# A minibinder interface with an anti-sigma factor antagonist

## The starting design

The starting design is a 94-residue minibinder modelled against an anti-sigma factor antagonist from Micromonosporaceae, possibly a single domain of that protein. All structures and outcomes here are computational predictions, not measurements.

Target sequence: MAAAHDDMQPITQEPARQLVEVSVTDPLDTSATPRVRALLDDAAALRPADLVVDMTACTYVDATGIGMLLDVHRKVWRDGGRLTLRNLSPKVARTLQLARVDRVLHVTGTAVGPANASS

Starting binder sequence: MTKEELIKLIKEKLGGEFKLYDLGDNLILEIDVPGKDEAYLVPFPRDDEKLVKEILDIAAELAKKKKEGTATEEDADKLKKIVDVIIITRSKPQ

Here is the predicted structure of the unmutated complex.
Amino acid sequence: MAAAHDDMQPITQEPARQLVEVSVTDPLDTSATPRVRALLDDAAALRPADLVVDMTACTYVDATGIGMLLDVHRKVWRDGGRLTLRNLSPKVARTLQLARVDRVLHVTGTAVGPANASS
Amino acid sequence: MTKEELIKLIKEKLGGEFKLYDLGDNLILEIDVPGKDEAYLVPFPRDDEKLVKEILDIAAELAKKKKEGTATEEDADKLKKIVDVIIITRSKPQ
């Protein structure tokens, strides 16, 4: 197996500032959710401090997709990180609001011009 | 294809040094993005051999251009157009 040396480092020492981003290219529905979930599980296995999901290309989410996002949120949170959803369409944002998960999932959209949330 | 067949194909196509992670069910190729503090982690869809071949063709061309000193971010970005990737950033957040 190639690259095994990287995995031989002490497991307990991880970069506290690791940012991991996943770009979703499909609607989060029953057909796409298993593949996207596997990708997000792989990203979460890197134990990021901040796991960012870029949803620019995601036009729709159903109950299966919401459940998957909540599962990933809990997994990342257990490891001390945070799941952030970014660039939600108005339709997707409304869906999350109606499902009452907008208070659980950390969502960032286009900030009003002068506001800079972090640096 | 099987995981072992995929590993053999990756070695044949990329030849040189590459970073491959085995996360159980998925094999993930790490590709450094030229000119940036980013890397793409590319999962291989073993049941879609056409897409596996496309990923490897892009990775091989990128490796060749890196050896020639002509690789750019656009060469790596071709991967983002055909497959969902994980992007890791090594720059400090402050």
């Amino acid at each position: 197996m190639a690259a095994a040396h990287d995995d031989m480092q002490p497991i307990t020492q991880e970069p506290a500032r690791q940012l991991v981003e996943v770009s979703v290219t499909d609607p989060l529905d029953t057909s796409a959710t298993p593949r996207v979930r596997a990708l997000l599980d792989d990203a979460a296995a890197l134990r990021p401090a901040d796991l960012v999901v870029d949803m620019t290309a995601c036009t729709y989410v159903d109950a299966t997709g919401i459940g998957m996002l909540l599962d990933v949120h809990r997994k990342v949170w257990r490891d001390g990180g945070r799941l952030t959803l970014r660039n939600l369409s108005p339709k997707v944002a409304r869906t999350l609001q109606l499902a009452r998960v907008d208070r659980v999932l950390h969502v960032t959209g286009t900030a009003v011009g002068p506001a800079n949330a972090s640096s | 294809m099987t995981k072992e067949e995929l590993i053999k194909l990756i070695k044949e196509k990329l030849g040189g040094e590459f970073k491959l992670y085995d996360l159980g069910d998925n094999l993930i190729l790490e590709i450094d993005v030229p000119g940036k503090d980013e890397a793409y982690l590319v999962p291989f869809p073993r049941d879609d051999e056409k897409l596996v071949k496309e990923i490897l063709d892009i990775a091989a061309e990128l490796a060749k251009k890196k050896k020639e000193g002509t690789a750019t971010e656009e060469d790596a970005d071709k991967l983002k157009k055909i497959v969902d990737v994980i992007i890791i950033t090594r720059s400090k957040p402050q």

The binder's fourth strand pairs with a target strand, with backbone hydrogen bonds from Ile87 to target Glu21 and from Thr89 to target Leu19. Ile88 rests on target Val20, while Ile86 reaches between that strand and a helix to meet target Val22, Leu39, Asp42 and Ala43.

Along the helix, binder Pro43 covers target Leu39, binder Leu41 meets target Leu46, and binder Leu23, Asn26 and Ile28 surround target Asp42. Binder Asp84 hydrogen-bonds to target Thr25 and forms a salt bridge with target Arg35.

Each candidate is made from, and compared with, the best design so far, called the parent sequence. All changes are in the binder.

## The binder's sheet and adjoining loops

Benchmarked against the parent sequence, the Pro43 to Leu candidate ranks lower for predicted binding. Proline in the third strand sits against target Leu39, and with leucine the binder has no reliable placement. The site may have little room for a longer side chain, even a hydrophobic one.

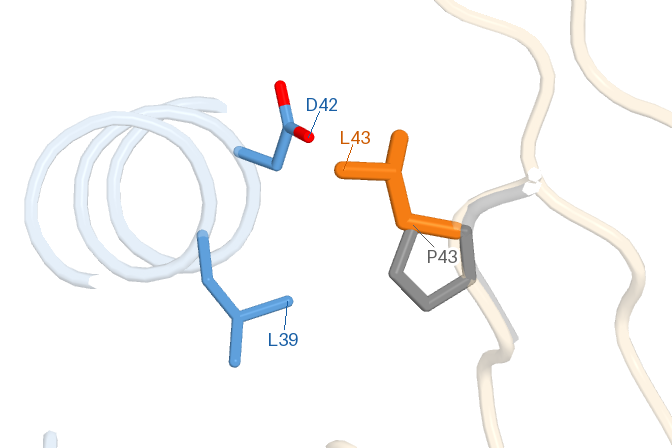
Pro43 to Leu is overlaid on the earlier pose, with the old side chain gray, the new one orange, and target Leu39 and Asp42 blue. In every panel, a dashed line is a polar contact in that particular model; the text goes by what most predictions agree on, which may be fewer bonds.

Combining Asp22 to Tyr with Ile86 to Asn is predicted to give a worse binder. Asp22 only grazes target Met1, whereas Ile86 occupies the largely hydrophobic groove between strand and helix. The candidate cannot be positioned with confidence. A polar amide in that groove is a plausible cause, although the two changes are not separated.

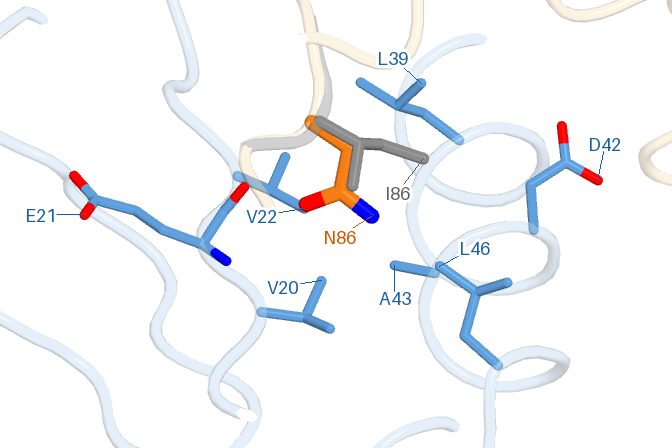
Ile86 to Asn is overlaid on the earlier pose among target Val22, Leu39, Asp42 and Ala43.

Asp84 to Tyr makes predicted binding much stronger. This loop position gives up its salt bridge with target Arg35, and the binder shifts. Tyrosine lies against target Ser23, Val24, Val36 and Leu39, and hydrogen-bonds to target Asp26 and the backbone of Thr25 and Asp26. The ring probably buries nonpolar surface that aspartate leaves uncovered, while still satisfying the polar loop. This candidate becomes the parent sequence.

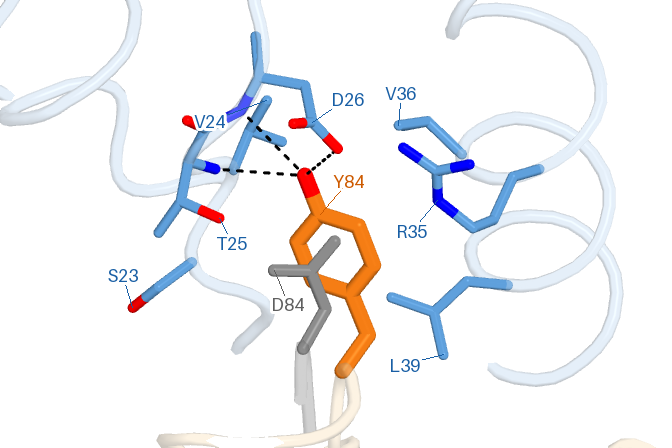
Asp84 to Tyr is shown with target Ser23 through Asp26, Arg35, Val36 and Leu39.

Ile88 to Asn is computed to destabilize binding. Isoleucine rests on target Val20, but asparagine only brushes target Gln18, Leu19 and Val20. The binder shifts and brings Ile86 against target Val20, which apparently does not make up for the lost hydrophobic contact.

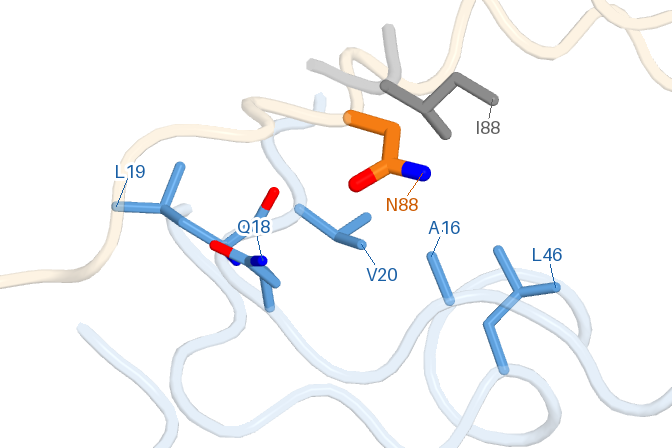
Ile88 to Asn is shown with target Gln18, Leu19, Val20 and Leu46.

Relative to the parent sequence, the candidate carrying Leu23 to Phe and Lys80 to Phe ranks far lower for predicted binding. In the parent, Leu23 contacts target Ile11 and Asp42, while Lys80, in the third helix, has no consistent target partner. No dependable arrangement emerges for the candidate. A ring at position 23 may crowd the target helix, but either change could be responsible.

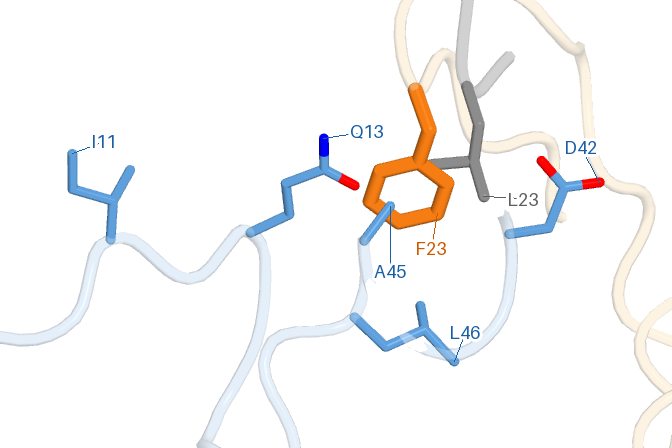
Leu23 to Phe is shown with target Ile11, Asp42, Ala45 and Leu46.

Asp22 to Val is expected to yield a worse binder. Aspartate in the first strand lightly touches target Gln9 and Ile11, and valine keeps only the marginal contact with Ile11. So small a difference in contacts does not explain the result.

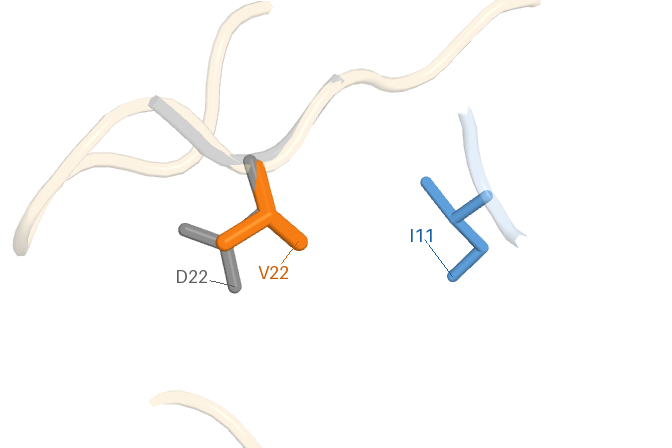
Asp22 to Val is shown near target Ile11, with the old binder overlaid on the new pose.

Together, Leu41 to Arg and Ile88 to Phe make modelled binding weaker. Position 41 trades its packing against target Leu46 for a glancing contact with target Ile11, and position 88 leaves target Val20 without finding a stable partner. The binder moves, bringing Lys80 to target Glu21 and Ser23, while Asn26 and Ile28 lose target Asp42 and Pro43 loses target Leu39. Both sites may prefer aliphatic residues, though the cost of each change is unresolved.

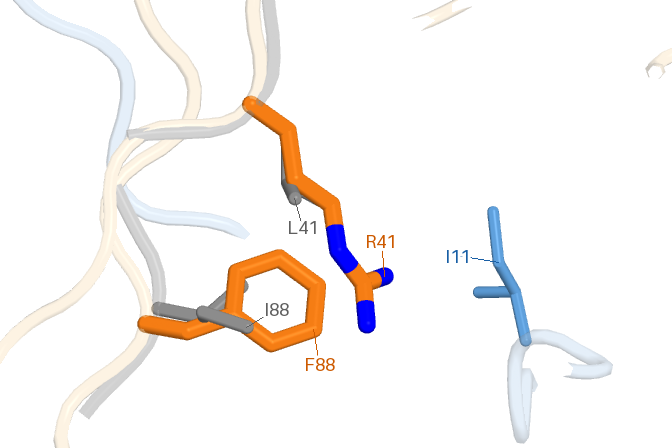
Leu41 to Arg and Ile88 to Phe are shown with target Ile11, with the old binder overlaid on the new pose.

The pairing of Tyr84 to Val with Ile88 to Phe is predicted to be destabilizing for binding. Of tyrosine's partners, valine retains only target Leu39, and Phe88 meets target Arg17 instead of Val20. As the binder shifts, Leu41 also leaves target Leu46. Valine seems too short to replace tyrosine, but the phenylalanine may contribute to the loss.

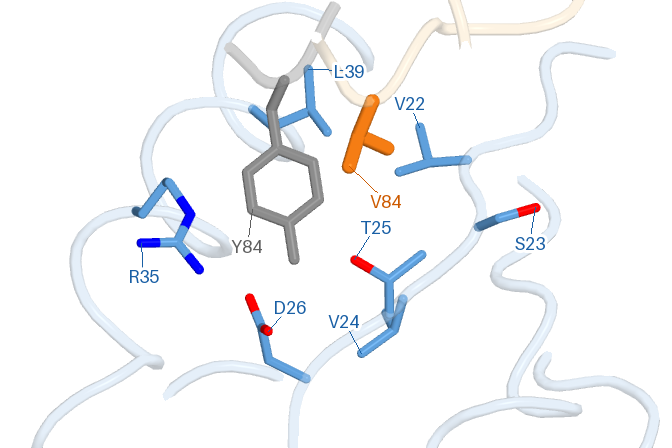
Tyr84 to Val is shown with target Val22 through Asp26, Arg35 and Leu39.

Compared with the parent sequence, Pro43 to Tyr ranks far lower for computed binding. Where proline fits against target Leu39, tyrosine leaves the complex without a well-defined arrangement. Like the leucine candidate, this suggests a need for a compact residue, or for proline's particular backbone geometry.

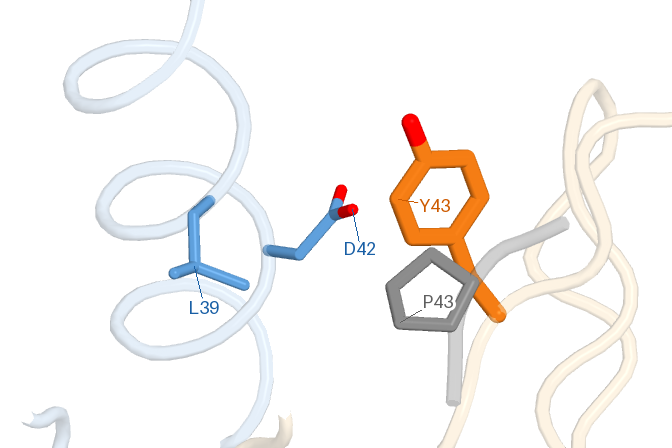
Pro43 to Tyr is shown with target Leu39 and Asp42.

## The periphery and the pocket beside the target loop

Lys11 to Leu probably gives a worse binder, according to the prediction. Neither residue at this position in the first helix keeps a steady contact with the target. The binder shifts, but the contacts offer no direct explanation.

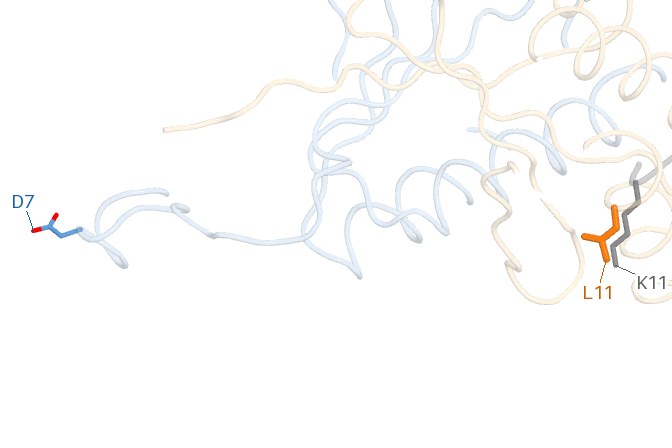
Lys11 to Leu is shown with target Asp7.

Tyr84 to Gln weakens predicted binding. Glutamine hydrogen-bonds to target Thr25 and touches target Leu39, but lacks tyrosine's contacts with target Ser23, Val24, Asp26 and Val36. Hydrogen bonding without the broad ring appears insufficient in this pocket.

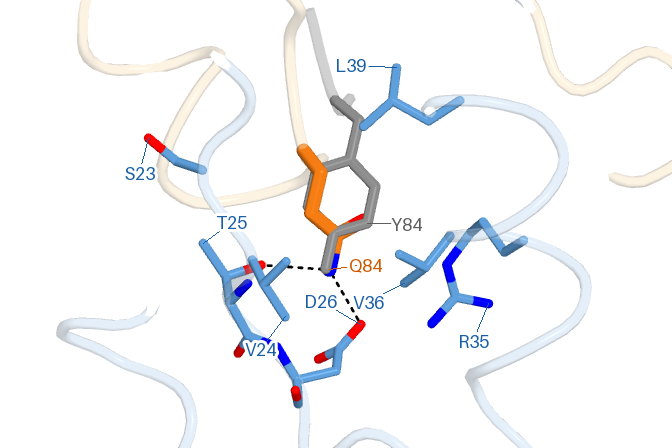
Tyr84 to Gln is shown with target Ser23 through Asp26, Arg35, Val36 and Leu39.

Gly24 to Pro combined with Thr89 to Arg is computed to stabilize binding. Loop position 24 has no persistent target contact before or after. Position 89 loses its backbone hydrogen bond to target Leu19 and only skims target Gln18 and Leu19. In the shifted complex, Pro43 gains target Asp42 and Ile86 gains target Val20, while Leu41 loses target Leu46. Proline may stiffen the loop, but neither change can be credited alone. Both are carried into the new parent sequence.

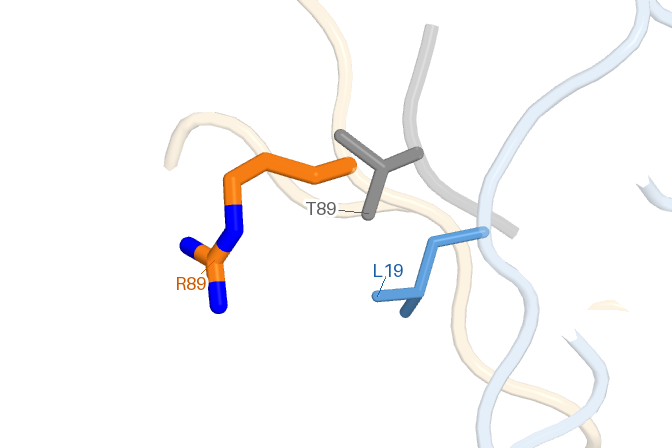
Thr89 to Arg is shown with target Leu19.

Against this parent sequence, Tyr84 to His ranks far lower for predicted binding. Histidine contacts only target Thr25 and Leu39, whereas tyrosine spans target Ser23 through Asp26 and reaches target Arg35, Val36 and Leu39. Elsewhere, Arg89 gains a backbone bond to target Leu19, but Pro43 loses target Asp42 and Ile88 loses target Val20. A smaller, more polar ring seems unable to bridge the pocket.

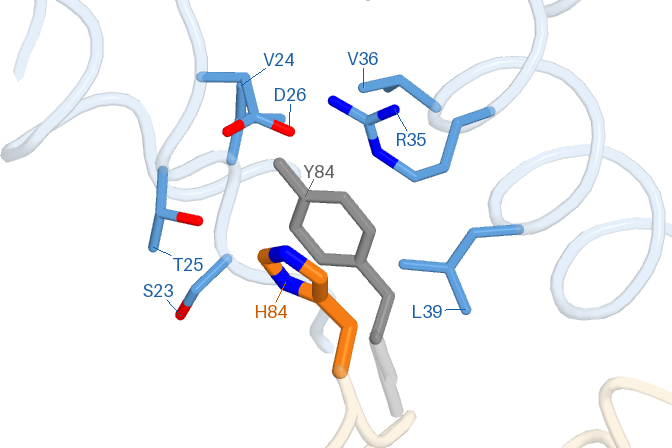
Tyr84 to His is shown with target Ser23 through Asp26, Arg35, Val36 and Leu39.

Leu6 to Ala together with Tyr84 to Asp is expected to give a worse binder. Position 6, in the first helix, has no regular target partner in either form. Aspartate restores the salt bridge with target Arg35 and contacts target Thr25 and Leu39, but most of tyrosine's packing disappears, and Ile86 and Ile88 both leave target Val20. The earlier single change at position 84 points to the lost ring, although an effect of Ala6 on the fold cannot be excluded.

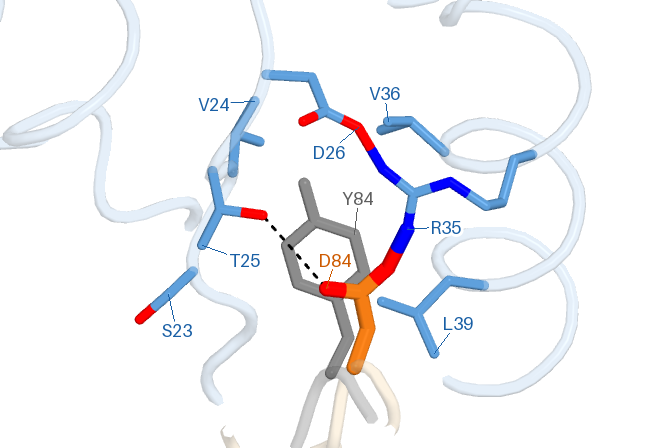
Tyr84 to Asp is shown with target Ser23 through Asp26, Arg35, Val36 and Leu39.

## The strands facing the target helix

Ile28 to His makes modelled binding stronger. In the parent, this second-strand isoleucine hardly reaches target Asp42, whereas histidine both lies against it and hydrogen-bonds to it. A hydrogen-bond donor plausibly suits the carboxylate better than a hydrocarbon does. Nearby, Pro24 now meets target Asp42 and Ala45, and Asp25 meets target Ala38. In exchange, Asn26 loses a hydrogen bond to target Asp42, Pro43 leaves that residue, and Ile86 leaves target Val20. His28 joins the parent sequence.

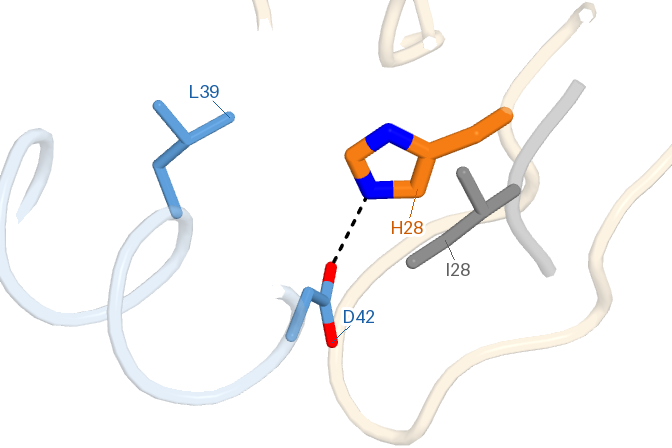
Ile28 to His is shown with target Leu39 and Asp42.

Ile86 to Phe is predicted to be strongly destabilizing for binding. Phenylalanine keeps isoleucine's contacts with target Leu39, Asp42 and Ala43 and adds target Val20, Val22 and Leu46, while Tyr84 loses target Arg35. Touching more residues need not mean fitting better, and the rigid ring may overfill the groove.

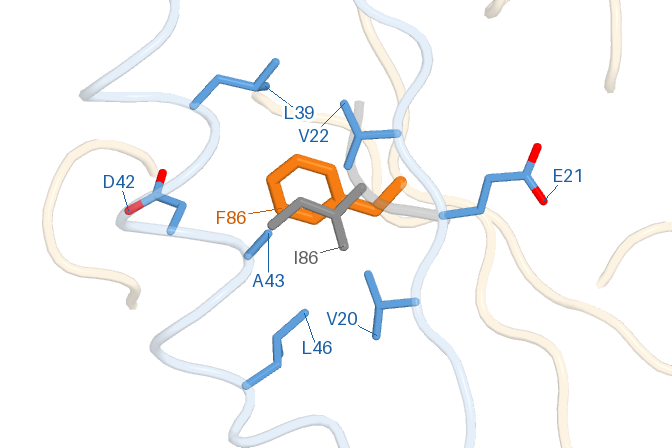
Ile86 to Phe is shown with target Val20, Val22, Leu39, Asp42, Ala43 and Leu46.

Set beside the parent sequence, Lys19 to Ser ranks about equally for predicted binding. Neither side chain at this first-strand position holds a contact with the target, consistent with a site outside the interface. The parent keeps lysine.

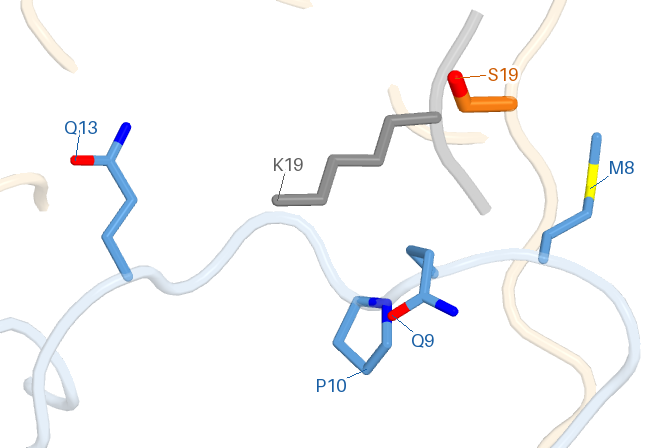
Lys19 to Ser is shown with target Met8, Gln9, Pro10 and Gln13.

Ile86 to Met is probably a neutral change for computed binding. Methionine retains target Leu39, Asp42 and Ala43 and extends to target Val20 and Leu46. Meanwhile, binder Tyr21 and Leu41 lose target Leu46, and Pro24 loses target Asp42. The flexible chain may adapt where phenylalanine cannot, with gains and losses roughly cancelling. Isoleucine is retained.

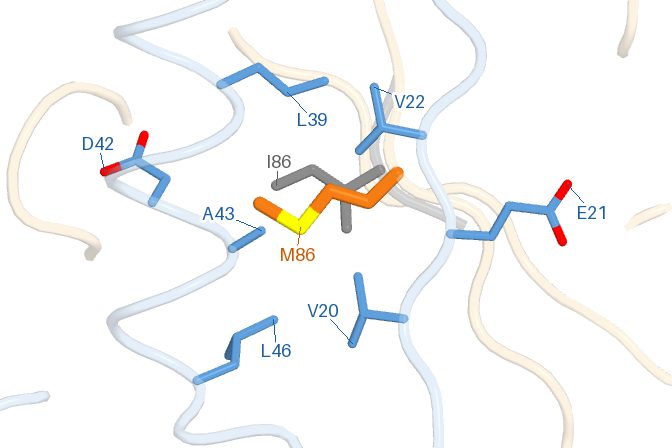
Ile86 to Met is shown with target Val20, Val22, Leu39, Asp42, Ala43 and Leu46.

## The whole interface

The highest-ranked design carries Gly24 to Pro, Ile28 to His, Asp84 to Tyr and Thr89 to Arg. Its predicted binding is far better than that of the starting design, and its interface is modelled with confidence.

Final binder sequence: MTKEELIKLIKEKLGGEFKLYDLPDNLHLEIDVPGKDEAYLVPFPRDDEKLVKEILDIAAELAKKKKEGTATEEDADKLKKIVYVIIIRRSKPQ

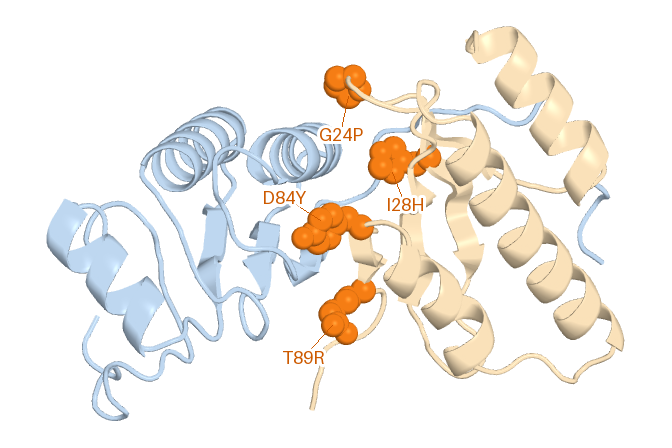
The final complex is shown with the target pale blue, the binder pale orange, and side chains that differ from the start as orange spheres.

The predictions most clearly favor tyrosine at binder position 84, where it packs between the target's strand and helix and hydrogen-bonds to target Thr25 and Asp26. In the adjacent groove, they favor isoleucine or methionine at position 86, with isoleucine preferred over asparagine at 88. The preferred design also pairs its backbone at positions 87 and 89 with target Glu21 and Leu19. Arg89 forms a salt bridge with target Glu21 but lies near the like charge of target Arg86, and its value is not separated from that of Pro24.

Along the target helix, the predictions favor compact Pro43 against target Leu39 and hydrogen-bonding His28 against target Asp42, in a design where binder Tyr21, Leu23 and Leu41 cover target Leu46. They argue against larger residues at binder position 43, phenylalanine at 86, and smaller or more polar replacements for Tyr84. Valine at 22 and leucine at 11 are also disfavored, for unclear reasons. Binder Phe23, Arg41, Asn86 and Phe88 warrant caution, although each appears only alongside another change.